Scientist: The target is ADP-ribose pyrophosphatase YjhB, a NUDIX family protein from Bacillales: MNYIRHLRSMVGHEKVLMVVAGALVFNEKNQLLLQLRTDSESWGVPGGFMELDESVQDTARREVFEETGLILKEMELFGIYSGPQKHKVFGNGDQAAVVEICFSCQSYEGELVNENEESLSNRFFDLDDLPDYIFQDHQQVIDDVKNQRETPVVG

The starting nanobody, numbered sequentially along its chain, is: QVQLAESGGGLVQAGGSLRLSCAASGRTDNIFLMGWFRQAPGKERDFVAGILLRRDNTYYADSVKGRFTITRDNYKNTLYLQMDSLKPEDTAVYYCKGYLGGGDSIEFEDVWGQGTLVTVSS

Colleague: All the structures and binding outcomes here are computed predictions, not assay measurements.

Scientist: With the starting design as the reference, would phenylalanine in place of Leu33, in the binder's CDR1, be expected to raise or lower binding?

Colleague: Lower it, most likely. Leu33 rests against the target's Phe65 and Ile71, and with phenylalanine the binder has no reliable placement. Both side chains are hydrophobic, so I infer that this patch is particular about size and shape.

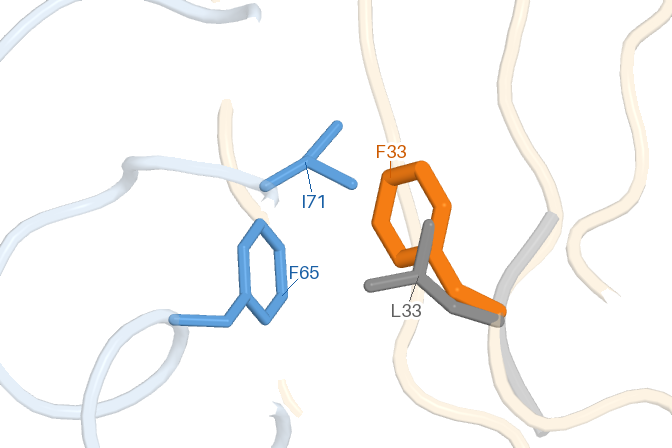
Phenylalanine in place of Leu33 near Phe65 and Ile71, with the old side chain gray, the new one orange and target residues blue. Each close-up shows one of several predicted models, with close polar atoms joined by dashes; a bond that most other predictions lack is treated as absent in the text.

Scientist: Does isoleucine in place of Leu52, in CDR2, do anything to binding?

Colleague: Yes, it is predicted to weaken it. Leu52 lies against Phe65 and Glu66 on a target helix, while the variant's position on the target is uncertain. Isoleucine is the same size but branches closer to the backbone, which may spoil the fit.

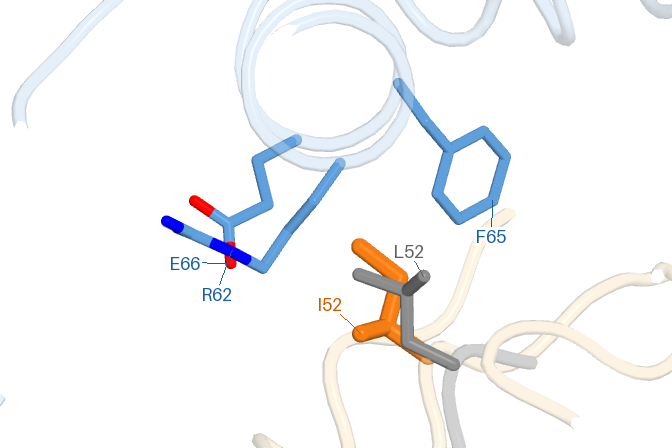
Isoleucine in place of Leu52, with the target's Arg62, Phe65 and Glu66.

Scientist: Could lysine in place of Gly50, also in CDR2, give the binder a tighter hold?

Colleague: No, a looser hold is expected. Gly50 only grazes the target's Phe65, and lysine leaves no trustworthy model of the complex. There may be little room for a long, charged side chain beside that ring.

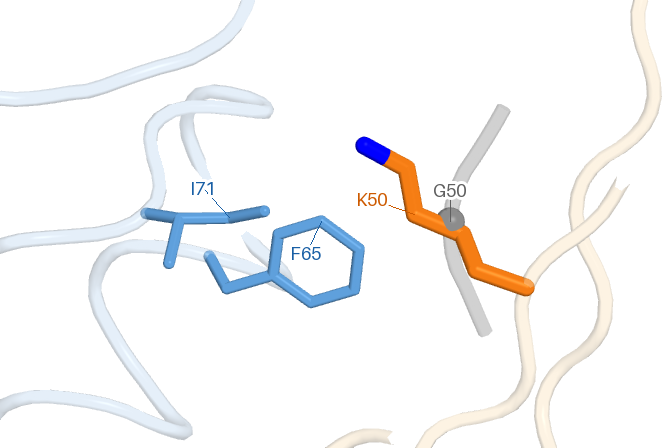
Lysine in place of Gly50, with the target's Phe65 and Ile71.

Scientist: With phenylalanine in place of Tyr59, in CDR2, is the binder stronger or weaker than the reference?

Colleague: Weaker, by prediction, and its placement becomes doubtful. Tyr59 covers the target's Phe65, Gly69 and Val113. The change keeps the ring and removes only the hydroxyl, suggesting that this polar group matters, though those packing contacts don't show why.

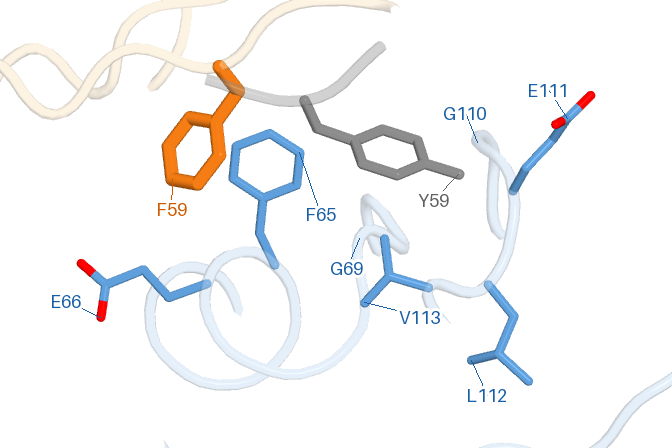
Phenylalanine in place of Tyr59, with target residues including Phe65, Glu66, Gly69 and Val113.

Scientist: Would lysine in place of Phe108, in CDR3, be expected to raise or lower binding?

Colleague: Lower it, most likely. Phe108 leans on Lys73 and Glu74 in a target loop, and the variant finds no convincing way to dock. Lysine gives up the ring's broad surface and could bring a positive charge near the target's Lys73.

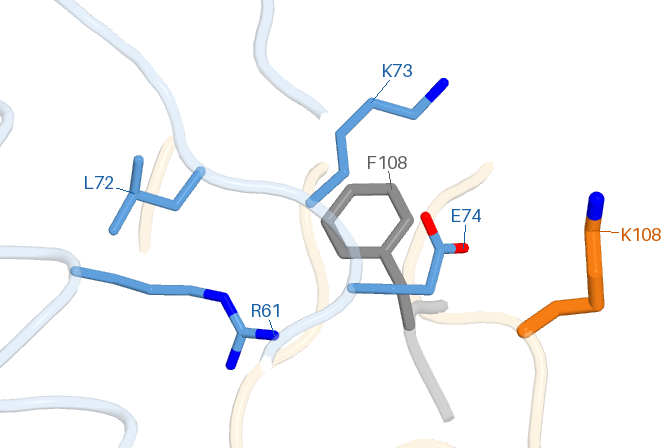
Lysine in place of Phe108, overlaid on the earlier design's pose, with the target's Arg61, Leu72, Lys73 and Glu74.

Scientist: Does isoleucine in place of Tyr99, in CDR3, affect binding at all?

Colleague: Yes, computed binding weakens. Tyr99 both presses on the target's Ile71 and hydrogen-bonds to its Glu109. With isoleucine the bound arrangement is unclear, perhaps because a shorter, wholly nonpolar side chain cannot do both jobs.

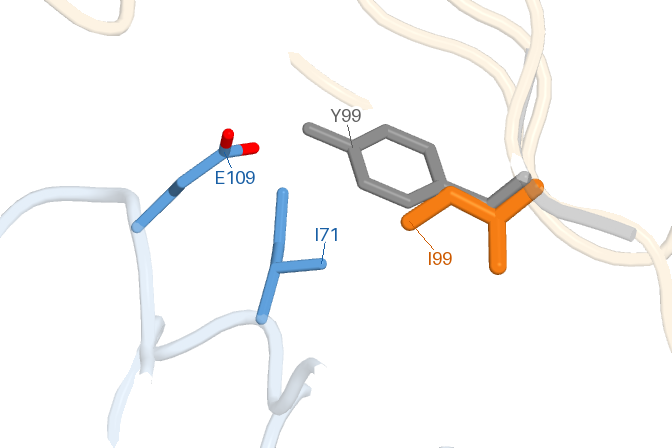
Isoleucine in place of Tyr99, with the target's Ile71 and Glu109.

Scientist: Could methionine in place of Phe32, in CDR1, tighten the hold?

Colleague: Yes, a much tighter hold is predicted, and this becomes the reference. Phe32 sits against the target's Arg61, whereas methionine settles against Asp58 and Arg62 on the same helix. The binder's Arg55 stops packing against Arg62. A flexible chain may suit this charged surface better than a bulky, rigid ring.

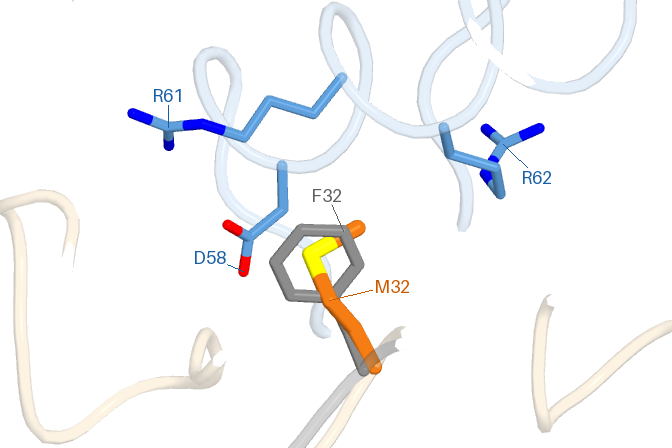
Methionine in place of Phe32, with the target's Asp58, Arg61 and Arg62.

Scientist: Is the variant with tyrosine in place of Arg55, in CDR2, a stronger or weaker binder?

Colleague: Neither, it is modelled about on par, so the reference keeps arginine. Arg55 forms salt bridges with the target's Glu51 and Glu66 but sits near the like-charged Arg62. Tyrosine hydrogen-bonds to Glu51 instead. Losing attraction and repulsion together may roughly cancel out.

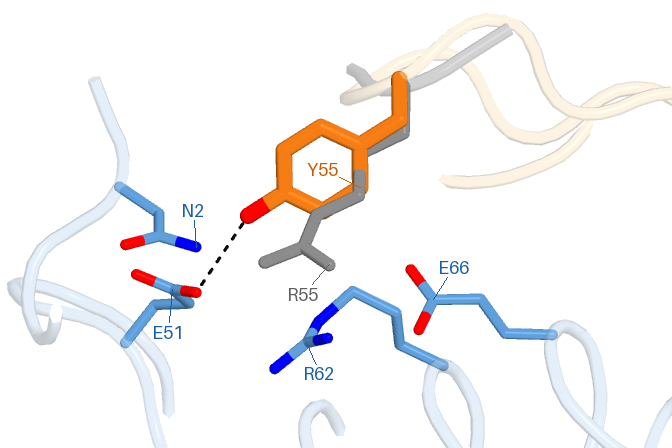
Tyrosine in place of Arg55, with target residues including Glu51, Arg62 and Glu66.

Scientist: Would isoleucine in place of Glu107, in CDR3, be expected to raise or lower binding?

Colleague: Raise it, most likely, and the change is carried forward. Neither side chain makes lasting contact with the target, although the binder's Arg55 now packs against the target's Glu66. The contacts don't really explain the gain. Removing a negative charge near an acidic target, or altering the loop's preferred shape, might contribute.

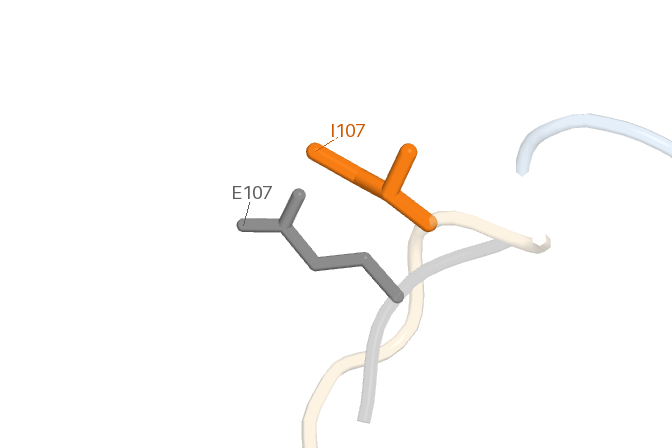
Isoleucine in place of Glu107, with no target residue close enough to be drawn.

Scientist: Does arginine in place of Gly101, in CDR3, do anything to binding?

Colleague: Not really, it is predicted to be neutral, and glycine stays. Both residues merely brush the target's Asp58, so the added charge gains no salt bridge. Elsewhere, the binder's Ile106 picks up contact with the target's Glu74, while Arg55 loses its packing against Glu66.

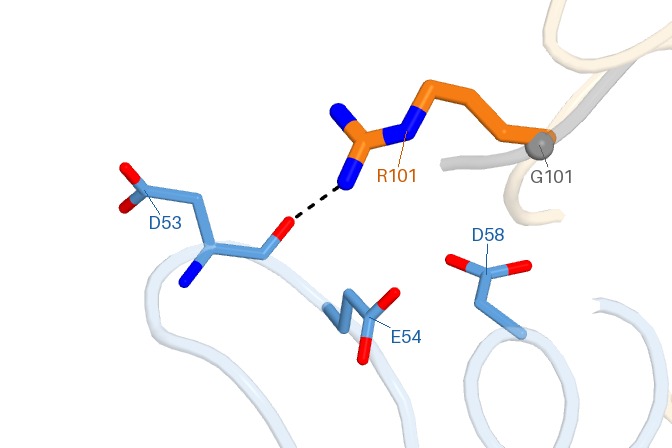
Arginine in place of Gly101, with the target's Asp53, Glu54 and Asp58.

Scientist: Could proline in place of Ile51, in CDR2, give a tighter hold?

Colleague: No, the expected hold is far looser. Ile51 hardly reaches the target's Phe65, while proline packs against Phe65 and Ile71, and the binder's Asn57 gains a hydrogen bond to Glu66's backbone. But the framework residues Phe37 and Phe47 lose their packing on the target's Glu109 and Gly110, and Leu52 loses Arg62. Proline may distort the backbone, buying local contact at the expense of the wider fit.

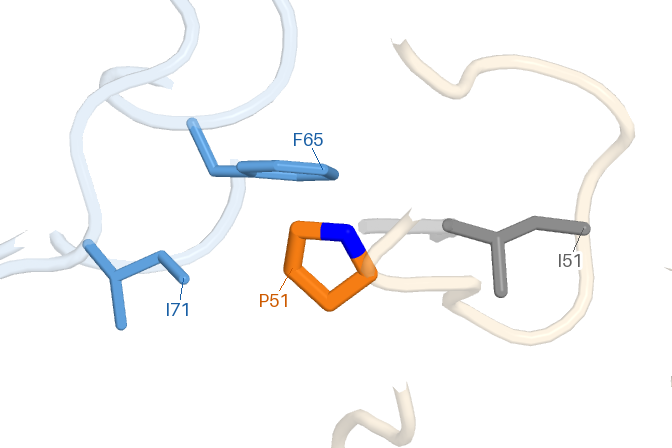
Proline in place of Ile51, with the target's Phe65 and Ile71.

Scientist: With asparagine in place of Phe108, in CDR3, is the binder stronger or weaker?

Colleague: Much weaker, in the prediction. In the current reference, Phe108 spans the target's Gln57, Arg61, Lys73 and Met75. Asparagine retains only Lys73, though the binder's Arg55 regains packing against Arg62. A small polar group apparently cannot replace the ring's coverage.

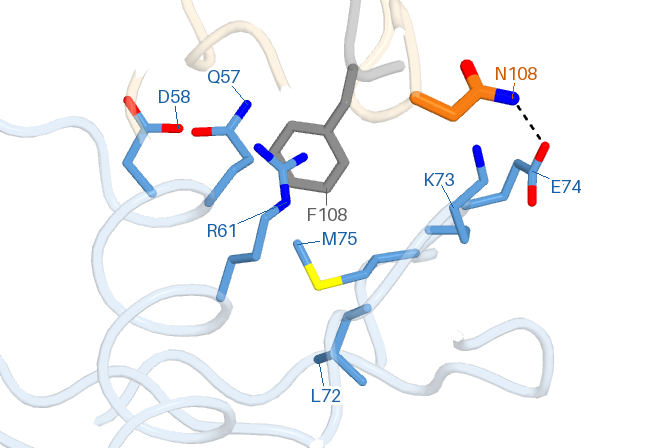
Asparagine in place of Phe108, with target residues including Gln57, Arg61, Lys73 and Met75.

Scientist: Would glutamate in place of Met32, in CDR1, be expected to raise or lower binding?

Colleague: Neither, binding would likely stay about the same, so methionine remains. Met32 now lies along the target's Asp58, Arg61 and Arg62. Glutamate loses that packing and sits near the like-charged Asp58, but a salt bridge between the binder's Arg54 and the target's Glu54 may compensate. The earlier gain here may therefore owe more to removing phenylalanine than to methionine's particular contacts.

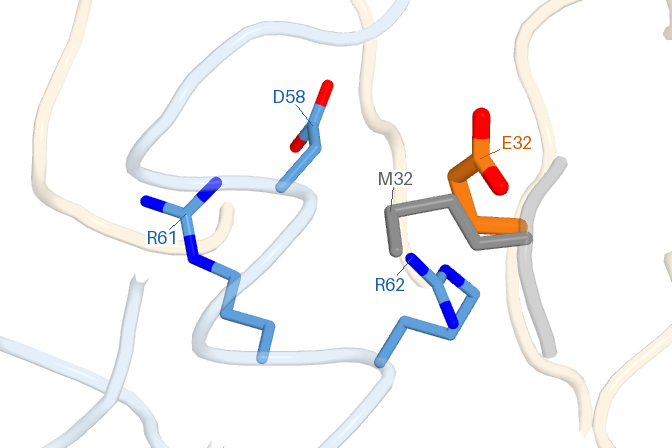
Glutamate in place of Met32, with the target's Asp58, Arg61 and Arg62.

Scientist: Does arginine in place of Leu33, in CDR1, affect binding?

Colleague: Yes, it sharply weakens predicted binding, leaving no dependable bound structure. Arginine would put a long, charged group where leucine meets the target's nonpolar Phe65 and Ile71. Together with the phenylalanine step, this suggests a snug site suited to a compact hydrophobic residue.

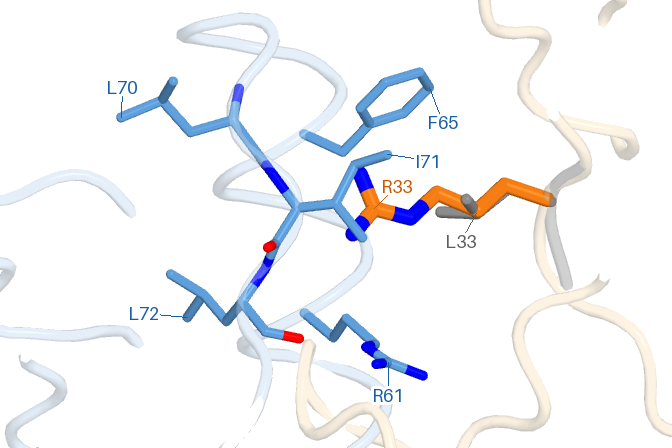
Arginine in place of Leu33, overlaid on the earlier design's pose, with target residues including Arg61, Phe65 and Ile71.

Scientist: Could asparagine in place of Tyr99, in CDR3, give a tighter hold?

Colleague: No, a far looser one is predicted, and the binder cannot be placed with confidence. Tyr99 here touches the target's Arg61 and Ile71 and hydrogen-bonds to Glu109. Asparagine can form hydrogen bonds but, like isoleucine, probably lacks the reach and flat surface needed.

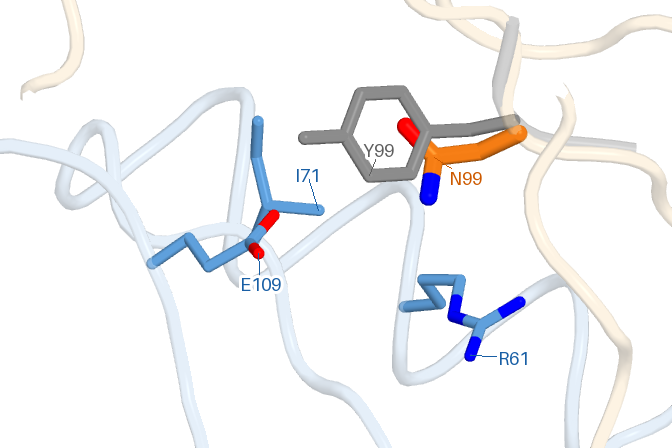
Asparagine in place of Tyr99, with the target's Arg61, Ile71 and Glu109.

Scientist: Is the variant with asparagine in place of Ile106, in CDR3, stronger or weaker?

Colleague: Stronger, as modelled, and it becomes the reference. Ile106 simply rests on the target's Met75. Asparagine keeps that contact, hydrogen-bonds to Gln57 and pairs backbone to backbone with Met75. The binder's Asp104 and Ile107 also gain backbone hydrogen bonds to Gln57 and Arg61, respectively. This network seems to outweigh losing Arg55's packing against Glu66 and Tyr59's hydrogen bond to the Phe65 backbone.

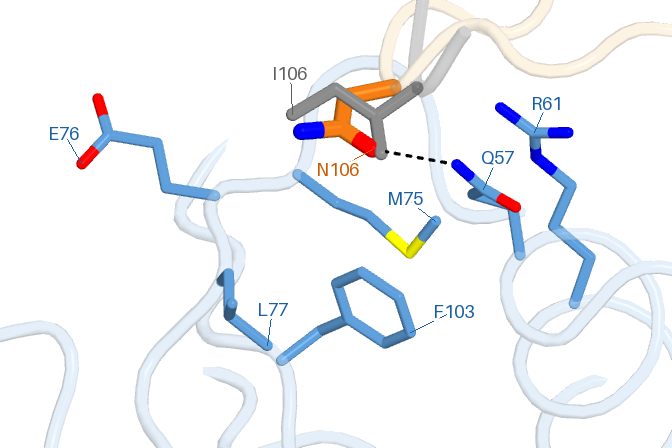
Asparagine in place of Ile106, with target residues including Gln57, Arg61 and Met75.

Scientist: Would leucine in place of Phe108, in CDR3, be expected to raise or lower binding?

Colleague: Lower it, most likely. Phe108 now nestles against the target's Arg61, Ile71, Leu72 and Lys73, with backbone hydrogen bonding to Lys73. Leucine keeps Arg61, Lys73 and the backbone pairing, but loses Ile71, Leu72 and a hydrogen bond to Lys73. The binder's Tyr99, Asn106 and Ile107 shift their contacts without making up the difference. Hydrophobicity alone seems insufficient without the ring's breadth.

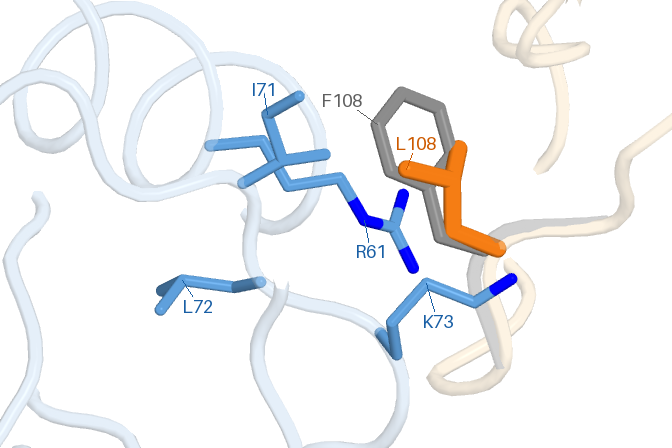
Leucine in place of Phe108, with the target's Arg61, Ile71, Leu72 and Lys73.

Scientist: Does arginine in place of Asn106, in CDR3, do anything to binding?

Colleague: Yes, it is expected to weaken it. Arginine only skims the target's Met75 and lacks asparagine's hydrogen bonds to Gln57 and Met75. The backbone hydrogen bonds from the binder's Asp104 to Gln57 and Ser105 to Arg61 also disappear. A short, neutral polar residue probably lets this loop sit closer.

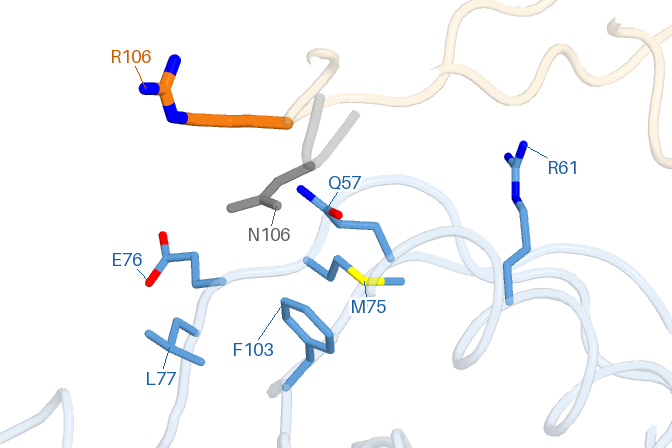
Arginine in place of Asn106, with target residues including Gln57, Arg61 and Met75.

Scientist: Which design comes out best overall?

Colleague: The one carrying methionine in place of Phe32, isoleucine in place of Glu107 and asparagine in place of Ile106. It is predicted to bind far better than the start, with a confidently modelled interface: QVQLAESGGGLVQAGGSLRLSCAASGRTDNIMLMGWFRQAPGKERDFVAGILLRRDNTYYADSVKGRFTITRDNYKNTLYLQMDSLKPEDTAVYYCKGYLGGGDSNIFEDVWGQGTLVTVSS

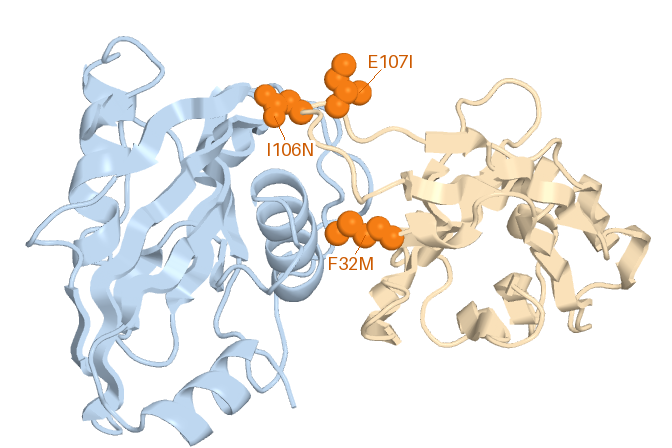
The whole final complex, with the target pale blue, the binder pale orange and side chains that differ from the start as orange spheres.

Scientist: What does this target want from a binder?

Colleague: The predictions favor close-fitting cover for the target's Phe65 and Ile71, supplied by the binder's Leu33, Leu52, Tyr59 and Tyr99. Both tyrosines offer a hydroxyl as well as a ring, and in the final model they hydrogen-bond to Glu66's backbone and to Glu109, respectively. The framework's Phe37 and Phe47 extend the contact to the target's Glu109 and Gly110.

In CDR3, they favor a broad aromatic ring at 108, between the target's Arg61 and its Ile71 to Lys73 loop. At 106 they favor a short amide that hydrogen-bonds to the target's Gln57 while the backbone pairs with Met75. Flexible methionine or glutamate suits binder position 32, isoleucine is preferred over glutamate at 107, and 55 and 101 tolerate the alternatives tried.

They argue against phenylalanine at 32, larger side chains at 33, lysine at 50, proline at 51, isoleucine at 52 and arginine at 106, and against giving up the hydroxyl at 59 or the rings at 99 and 108.